Side-chain substitutions in a minibinder against a DUF2824 family protein

The target was a DUF2824 family protein, possibly a single domain of it. Its binding site combined a stretch of helix, several strand residues and the neighboring loops.

Target sequence: MQIKLIDNPVKLAEFLNNPANTGNIVDSGDKYYIKPDAVYLGIYEGLMLVGVHEVRNFWYTVVECHAIYTPGFRGEYALQGHRLFCKWLLENSPFTNSITTVPDSTKYGRALIRLLGATRIGHMDDAYLKDGKPAGVTLYQLTRSQYEELLNVNSSNRE

Starting minibinder, 85 residues: MSEIEEAIIEVERLVLQTAPGGPPNTPAINKALRRLYRLAYAKAKSNPELRERVDALEKKASEYLNGGLPMQLFIALADVKKAAR

The two are predicted to dock like this:
Amino acid sequence: MQIKLIDNPVKLAEFLNNPANTGNIVDSGDKYYIKPDAVYLGIYEGLMLVGVHEVRNFWYTVVECHAIYTPGFRGEYALQGHRLFCKWLLENSPFTNSITTVPDSTKYGRALIRLLGATRIGHMDDAYLKDGKPAGVTLYQLTRSQYEELLNVNSSNRE
Amino acid sequence: MSEIEEAIIEVERLVLQTAPGGPPNTPAINKALRRLYRLAYAKAKSNPELRERVDALEKKASEYLNGGLPMQLFIALADVKKAAR
């Protein structure tokens, strides 16, 4: 498992517009919105791109983060991929807080964000369309201190 | 903390003070960058990797000040920090 910046926009678009990866949050025939102000990181199993982390500056010291994993890589693998992302973000951004939205249609996303220790801060009704119908999202935060705790749970703070 | 790390933190602080949708404080950021460049290039005389990262940082800082993204600048600053250790 490796994490690195995605510099190939064709491979990024192929991953994010593959219905197997994003069909639970994007209707058939629609495209995943690739943000021009975001940085994209790939999680690789060997040479195979199996996960994408999206990060952008949202508000002053707050970043907005999203992650998409291929089916079959959404359990323990995705948790380990998020640990690599947490380390990368701590090393590469002076952020103080992060936010994410988890669509109601992605049950694996809610389970994973809870395992990372994120704090639920609210829910937004009718925040996107799924199968032509309004659907909600749940809002979470994970502060820089929580990122540090997540990576340092097995290390001594006395070192 | 090294002088290079302190200089990096000052650049980051100034960038993070930019109001959402507002222009960066270009005079203050350039002043902080000139100090960082002076310190980093001095150490880069015996460190080719650091030299390469500072050259890249100059490009990313120029791009940021001309309407580019702060995340790309933060990555370049982190690369200099790592190479300077």

The binder presented two patches. In the first, Glu12 and Leu16 of helix 1 lay against target Pro94, Leu16 also met target Thr61, and Pro20 in the following loop rested on target Trp59 and Tyr60. In the second, Leu69 and helix 4 covered target Asp37, Val39, Asn57, Trp88, Asn92 and Pro94.

All structures and effects described here were computational predictions, with no experimental confirmation. Every substitution was in the binder, and each variant was compared with the baseline, the best design up to that point.

The first variant combined I75Y and A78H in helix 4, where Ile75 had touched target Val39 and Trp88, and Ala78 target Asn92. It ranked worse and could not be placed reliably on the target. Larger, more polar rings may have crowded this face of the helix, though neither was tested alone.

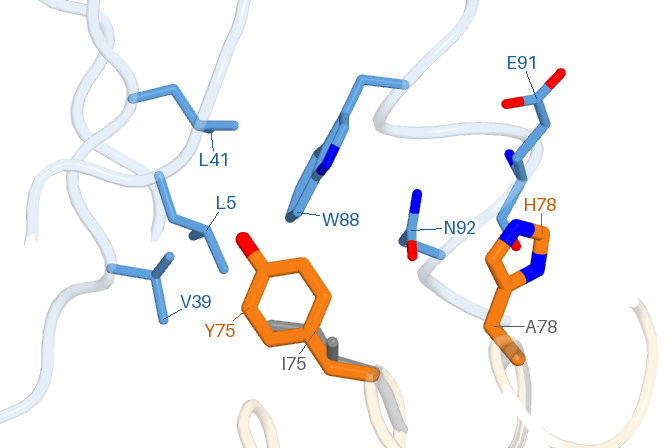
I75Y and A78H laid onto the baseline pose, with old side chains in gray, new ones in orange and target residues, including Val39, Trp88 and Asn92, in blue. Each close-up shows one of several predicted models, with close polar atoms joined by dashes; only those that persist from model to model count as bonds in the text.

M71I changed a helix 4 methionine that lay against target Val39 and hydrogen-bonded through its backbone to target Asn57. The substitution was predicted to be damaging, and the binding geometry became uncertain. Isoleucine is also hydrophobic, so its shorter reach and branching near the backbone were the likelier problem.

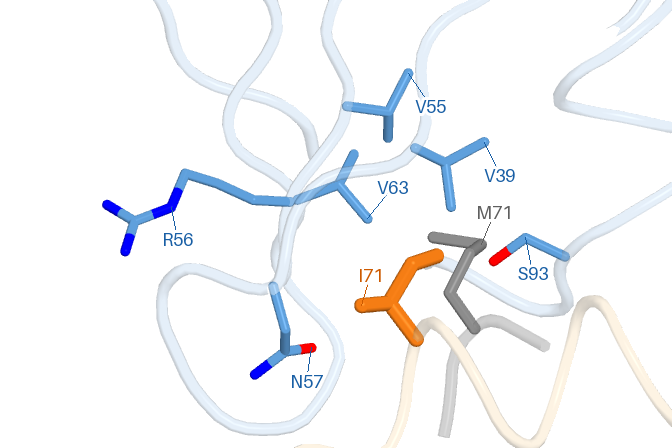
M71I beside target Val39, Val55, Asn57 and Ser93.

Near the end of helix 4, K82M replaced a lysine that only grazed target Glu91 and Asn92. This variant ranked worse, with no dependable model of the complex. Methionine kept much of the length but removed the charge, which may have mattered beside an acidic, polar patch.

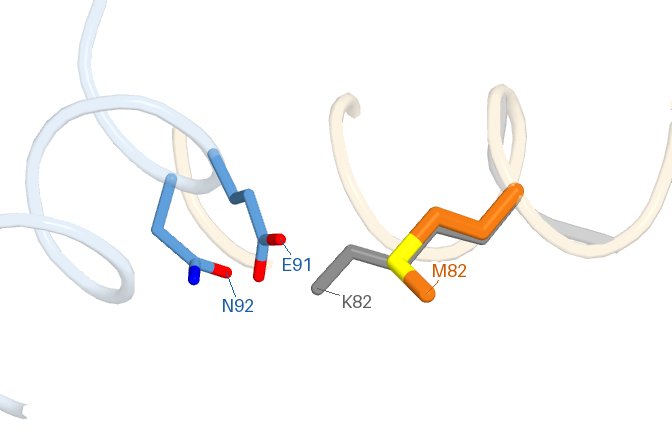
K82M laid onto the baseline pose near target Glu91 and Asn92.

K82T put threonine in place of the same lysine, at the fringe of target Glu91 and Asn92. It was predicted to be damaging and left the binder's placement unresolved. A short, neutral hydroxyl side chain apparently could not stand in for a long cationic one.

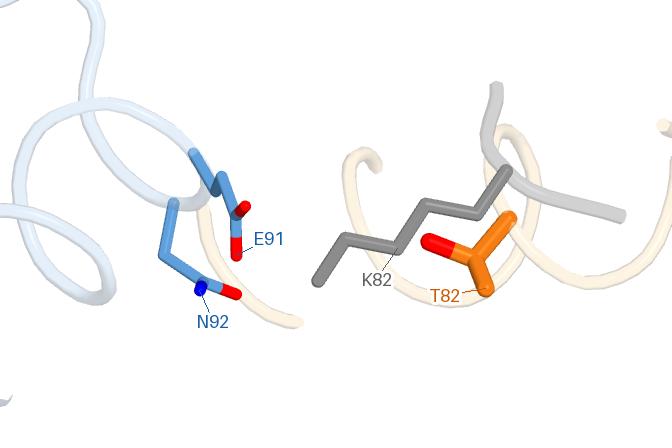
K82T with target Glu91 and Asn92.

P70K and F74M came together in helix 4, where Pro70 had rested on target Asn57 and Phe74 on target Pro94. The pair ranked far better and became the baseline. Lys70 lay along target Asn57 and Phe95, hydrogen-bonding to Asn57 and the backbone of Tyr60, while Met74 touched target Pro94 and Phe95. Binder Leu16 also reached target Phe95, Pro20 exchanged target Tyr60 for Asn57 and Phe58, and Met71 lost its backbone bond. Lysine can donate hydrogen bonds where proline cannot, a plausible source of the gain, although this variant did not separate the substitutions.

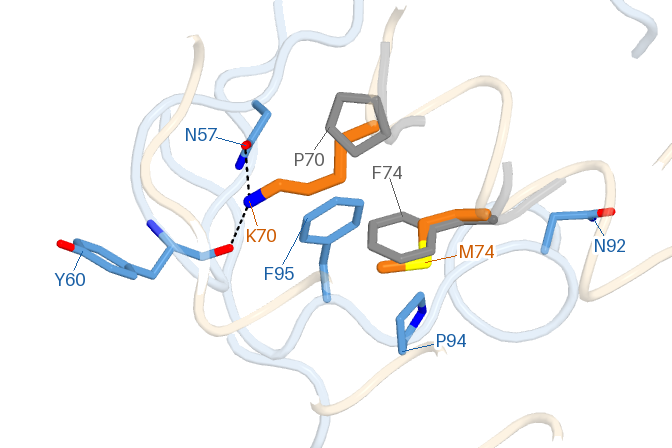
P70K and F74M among target Asn57, Tyr60, Pro94 and Phe95.

In the loop after helix 1, T18S and A19G altered a threonine that brushed target Tyr60 and an alanine that packed against it. Together they were predicted to be severely damaging, and no clear bound arrangement emerged. Removing these methyl groups may have loosened the loop and reduced its cover of the aromatic ring.

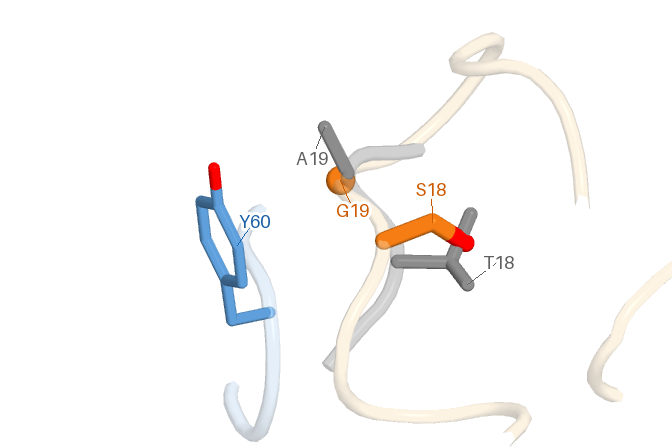
T18S and A19G next to target Tyr60.

Q72Y and K82R both fell in helix 4. Gln72 had scarcely reached target Val39, and Lys82, in this baseline, hydrogen-bonded to target Asn92. The combination was predicted to be strongly advantageous, and both were carried forward. Tyr72 packed against target Val39, while Arg82 bonded to target Asn92 and the backbone of Glu91. Binder Met71 traded target Val55 for Ser93, Met74 left target Phe95, and Ile75 left target Val39. An aromatic face probably suited the valine, and arginine's broad guanidinium group could bridge neighboring acceptors.

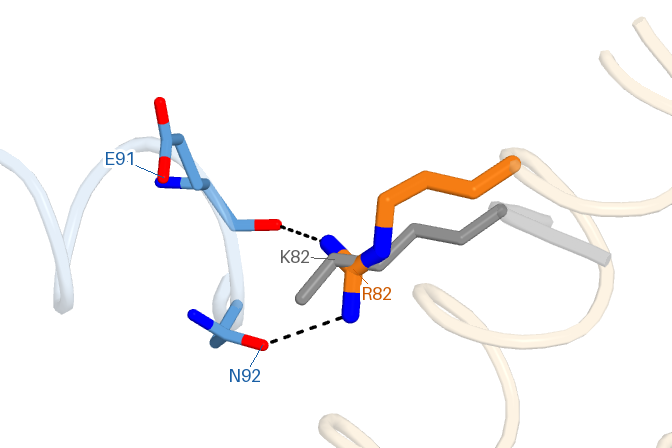
K82R facing target Glu91 and Asn92.

T18A trimmed the loop threonine at the edge of target Tyr60. It was predicted to be tolerated, ranking about the same, and the baseline kept Thr18. Ala18 remained just as peripheral, suggesting that the threonine side chain contributed little. Binder Lys70 lost its packing against target Asn57 and Phe95 and its bond to the Tyr60 backbone, so those contacts may have been dispensable.

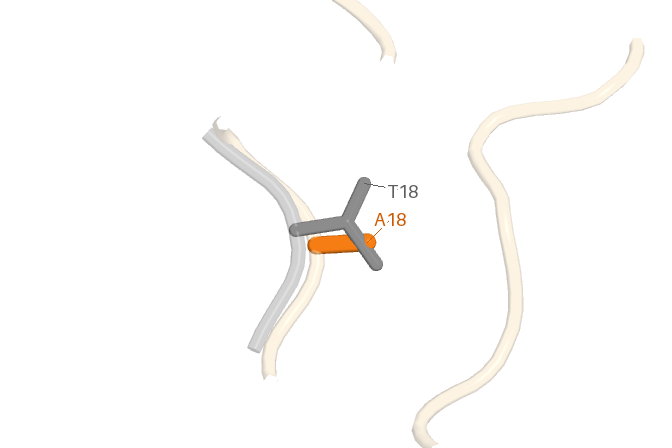
T18A, with no target residue close enough to be drawn.

A19F and L69R changed a loop residue in each patch, Ala19 against target Tyr60 and Leu69 against target Asp37. The variant ranked far worse. Yet Phe19 covered target Trp59 and Tyr60, and Arg69 kept target Asp37 while bonding to the backbone of Ala38. Binder Met71 shifted from target Ser93 to Val55, and Lys70 lost its bond to the target backbone. These contacts did not readily explain so large a drop.

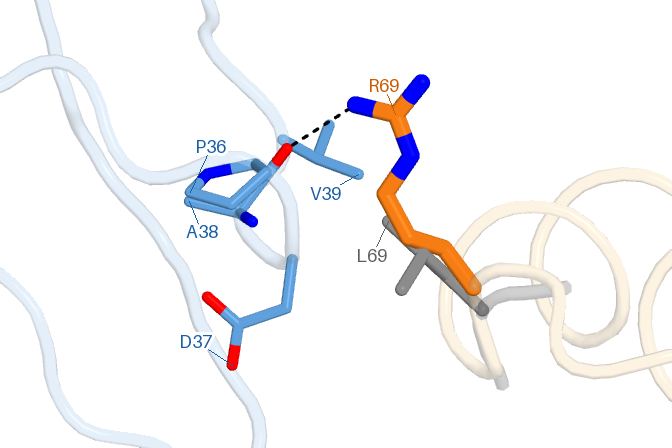
L69R alongside target Pro36, Asp37, Ala38 and Val39.

R82K restored lysine where arginine had bridged target Asn92 and the Glu91 backbone. It ranked worse, so Arg82 stayed. Lys82 held only the bond to target Asn92, and binder Met71 again moved from target Ser93 to Val55. This isolated a benefit of arginine, and since both residues are positive, hydrogen-bond geometry or reach probably made the difference.

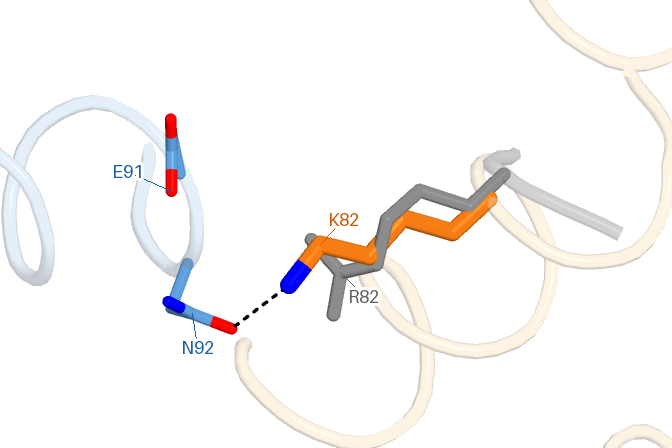
R82K with target Glu91 and Asn92.

E12D and Y72S shortened Glu12, which touched target Pro94 from helix 1, and Tyr72, which covered target Val39. The pair was predicted to be highly damaging. Asp12 still met the proline, but Ser72 made no consistent contact. Binder Met71 also lost target Ser93, while Met74 regained target Phe95. Loss of the tyrosine ring was the more obvious explanation, although a cost from aspartate could not be excluded.

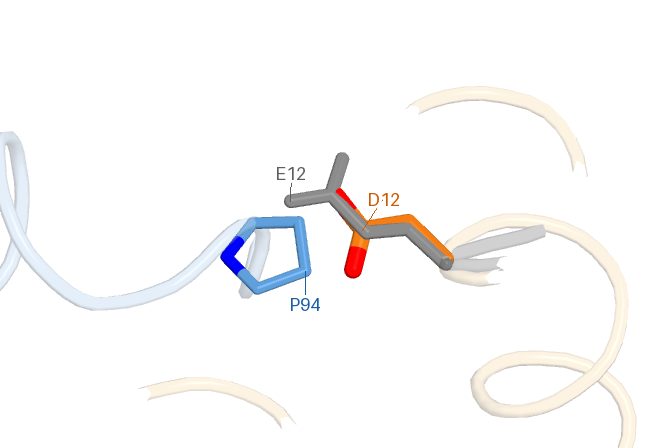
E12D beside target Pro94.

Another variant paired E12I with L69R, replacing the residues against target Pro94 and Asp37, respectively. It ranked far worse, and its docking was too uncertain to interpret. Both variants containing Arg69 had now fared poorly despite the nearby target aspartate, but each carried another substitution that could have been responsible.

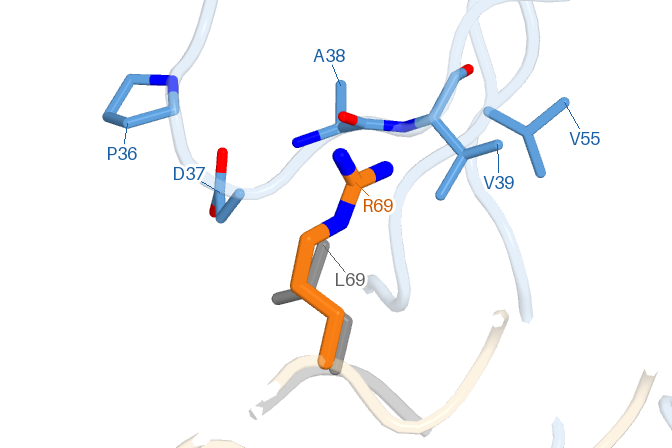
L69R laid onto the baseline pose near target Pro36, Asp37, Ala38 and Val39.

L69F and K70R sat at the entrance to helix 4. Leu69 had touched target Asp37, and Lys70 had engaged target Asn57, Phe95 and the Tyr60 backbone. The predicted effect was very damaging. Phe69 spread over target Pro36 and Asp37, whereas Arg70 retained only target Asn57. Binder Tyr72 gained a bond to the target Pro36 backbone, Met71 left target Trp88 and Ser93 for Val55 and Asn57, and Ile75 lost target Leu5. The bulkier pair may have displaced helix 4 from its hydrophobic seat.

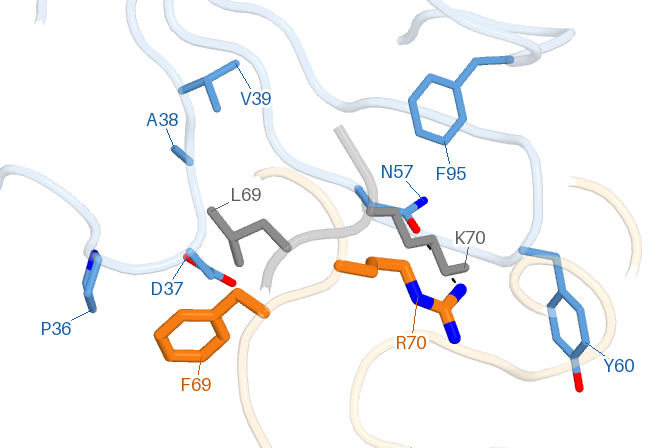
L69F and K70R among target Pro36, Asp37, Asn57, Tyr60 and Phe95.

M71R replaced the methionine that now lay among target Val39, Trp88, Ser93 and Phe95. It ranked far worse and yielded no trustworthy complex. Burying a charge in this largely nonpolar pocket was probably costly. With the earlier isoleucine result, this suggested that the position needed both flexible reach and hydrophobicity.

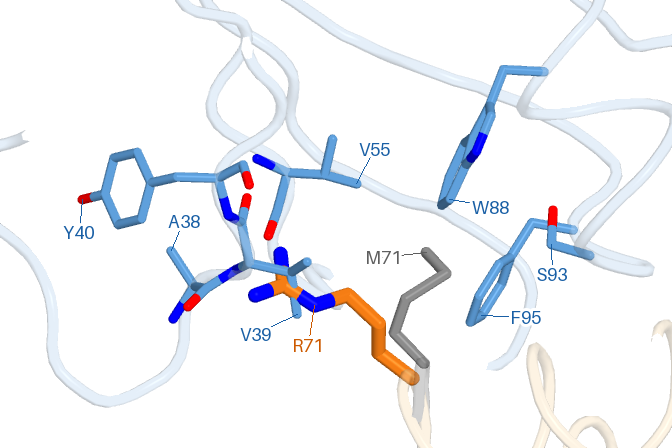
M71R laid onto the baseline pose amid target Val39, Trp88, Ser93 and Phe95.

L16F and A19V enlarged Leu16, which met target Thr61, Pro94 and Phe95 from helix 1, and Ala19, which lay on target Tyr60. They were predicted to be severely damaging, and the binder had no well-defined position. Either side chain could have overfilled a closely fitted patch.

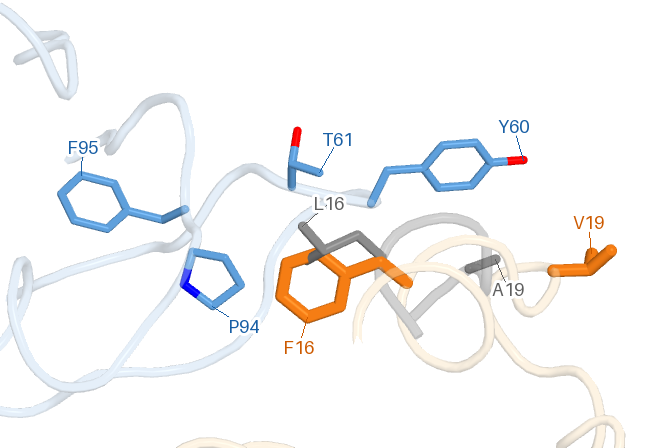
L16F and A19V with target Tyr60, Thr61, Pro94 and Phe95.

L16F was also combined with I75L. Leu16 had the same partners around target Pro94, while Ile75 packed against target Leu5 and Trp88. This variant ranked far worse, again without a reliable placement. The shared phenylalanine was a reasonable suspect, though leucine's different branching might also have disturbed the fit at position 75.

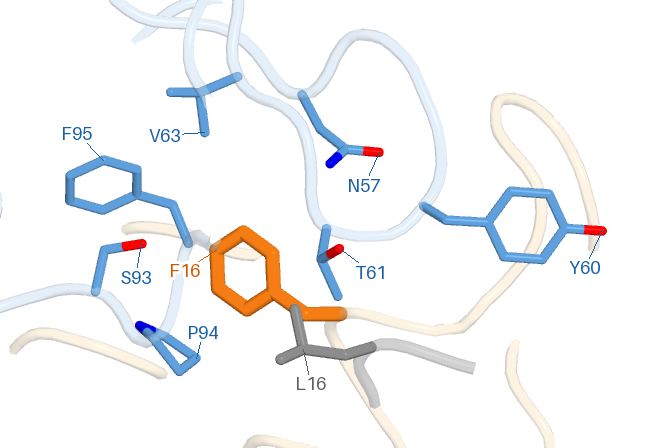
L16F near target Thr61, Pro94 and Phe95.

P20A and Y72Q replaced the loop proline against target Asn57, Phe58 and Trp59 and the tyrosine against target Val39. The pair was predicted to be strongly damaging. Ala20 kept target Asn57 and Trp59 but lost Phe58, and Gln72 only skimmed the valine. Binder Met71 swapped target Ser93 for Val55, and Met74 picked up target Phe95. A more mobile loop and thinner packing at position 72 may both have contributed.

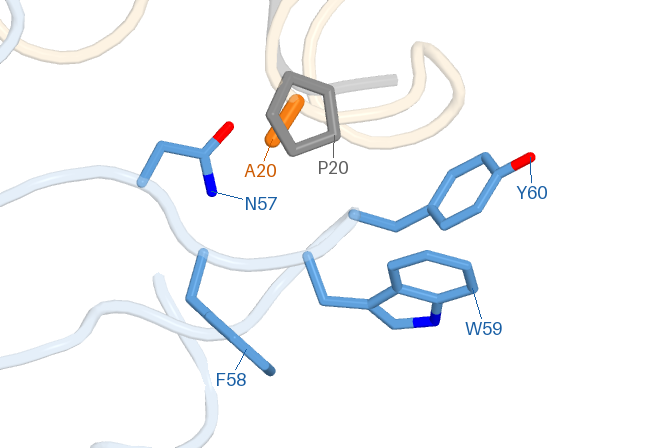
P20A beside target Asn57, Phe58, Trp59 and Tyr60.

M74F returned phenylalanine to helix 4, where Met74 touched target Ser93 and Pro94. It ranked better and became the baseline. Phe74 kept those partners and added target Phe95, and binder Tyr72 reached target Leu5, while Lys70 gave up target Phe95 and the Tyr60 backbone. A rigid ring probably matched the proline and aromatic surface more closely. The result also suggested that P70K had driven the earlier gain alongside F74M, although the background had since changed.

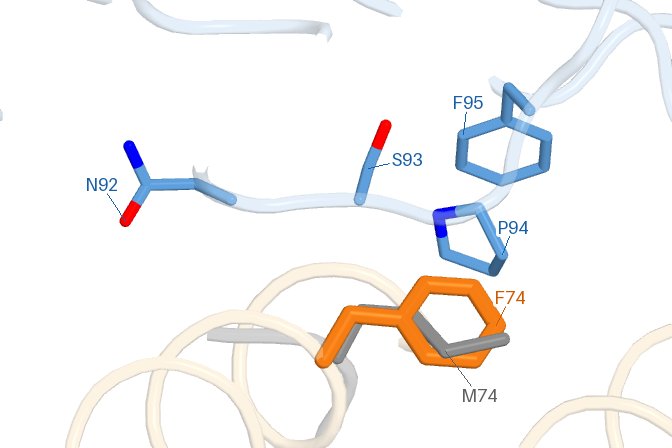
M74F against target Ser93, Pro94 and Phe95.

That variant was the best overall. It differed from the start by P70K, Q72Y and K82R, ranked far better than the starting design and had a confidently predicted interface.

Final sequence: MSEIEEAIIEVERLVLQTAPGGPPNTPAINKALRRLYRLAYAKAKSNPELRERVDALEKKASEYLNGGLKMYLFIALADVKRAAR

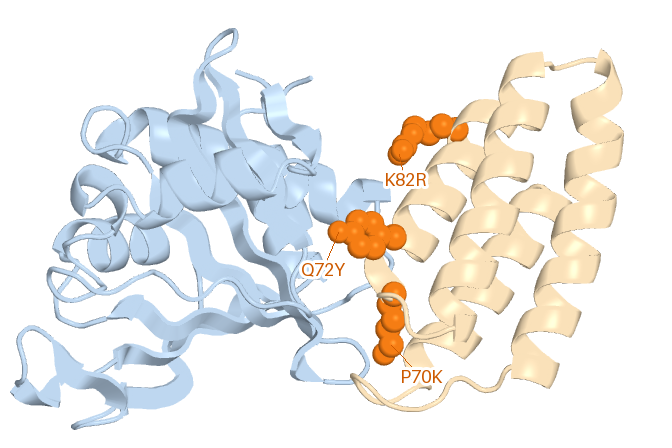
The final complex, with the target in pale blue, the binder in pale orange and the side chains of Lys70, Tyr72 and Arg82 as orange spheres.

The predictions favored a binder whose helix 4 offered a hydrophobic center with hydrogen-bond donors at either end. That meant flexible Met71 among target Val39, Trp88 and Phe95, aromatic Phe74 over target Ser93 to Phe95, and Ile75 against target Leu5 and Trp88. Tyr72 over target Leu5 and Val39 appeared useful too, though it was never changed alone. At the ends, the preferred donors were Lys70 for target Asn57 and Arg82 for target Asn92 and the Glu91 backbone.

Elsewhere, the best-ranked designs kept Glu12 and Leu16 around target Pro94, compact Ala19 and Pro20 against target Tyr60 and Trp59, and Leu69 beside target Asp37, all on evidence from paired substitutions. The predictions argued against charge or beta branching at position 71 and neutral side chains at 82. More tentatively, they discouraged extra bulk at 16, 19, 69, 75 and 78, and added contacts from a larger side chain were no guarantee of a better ranking.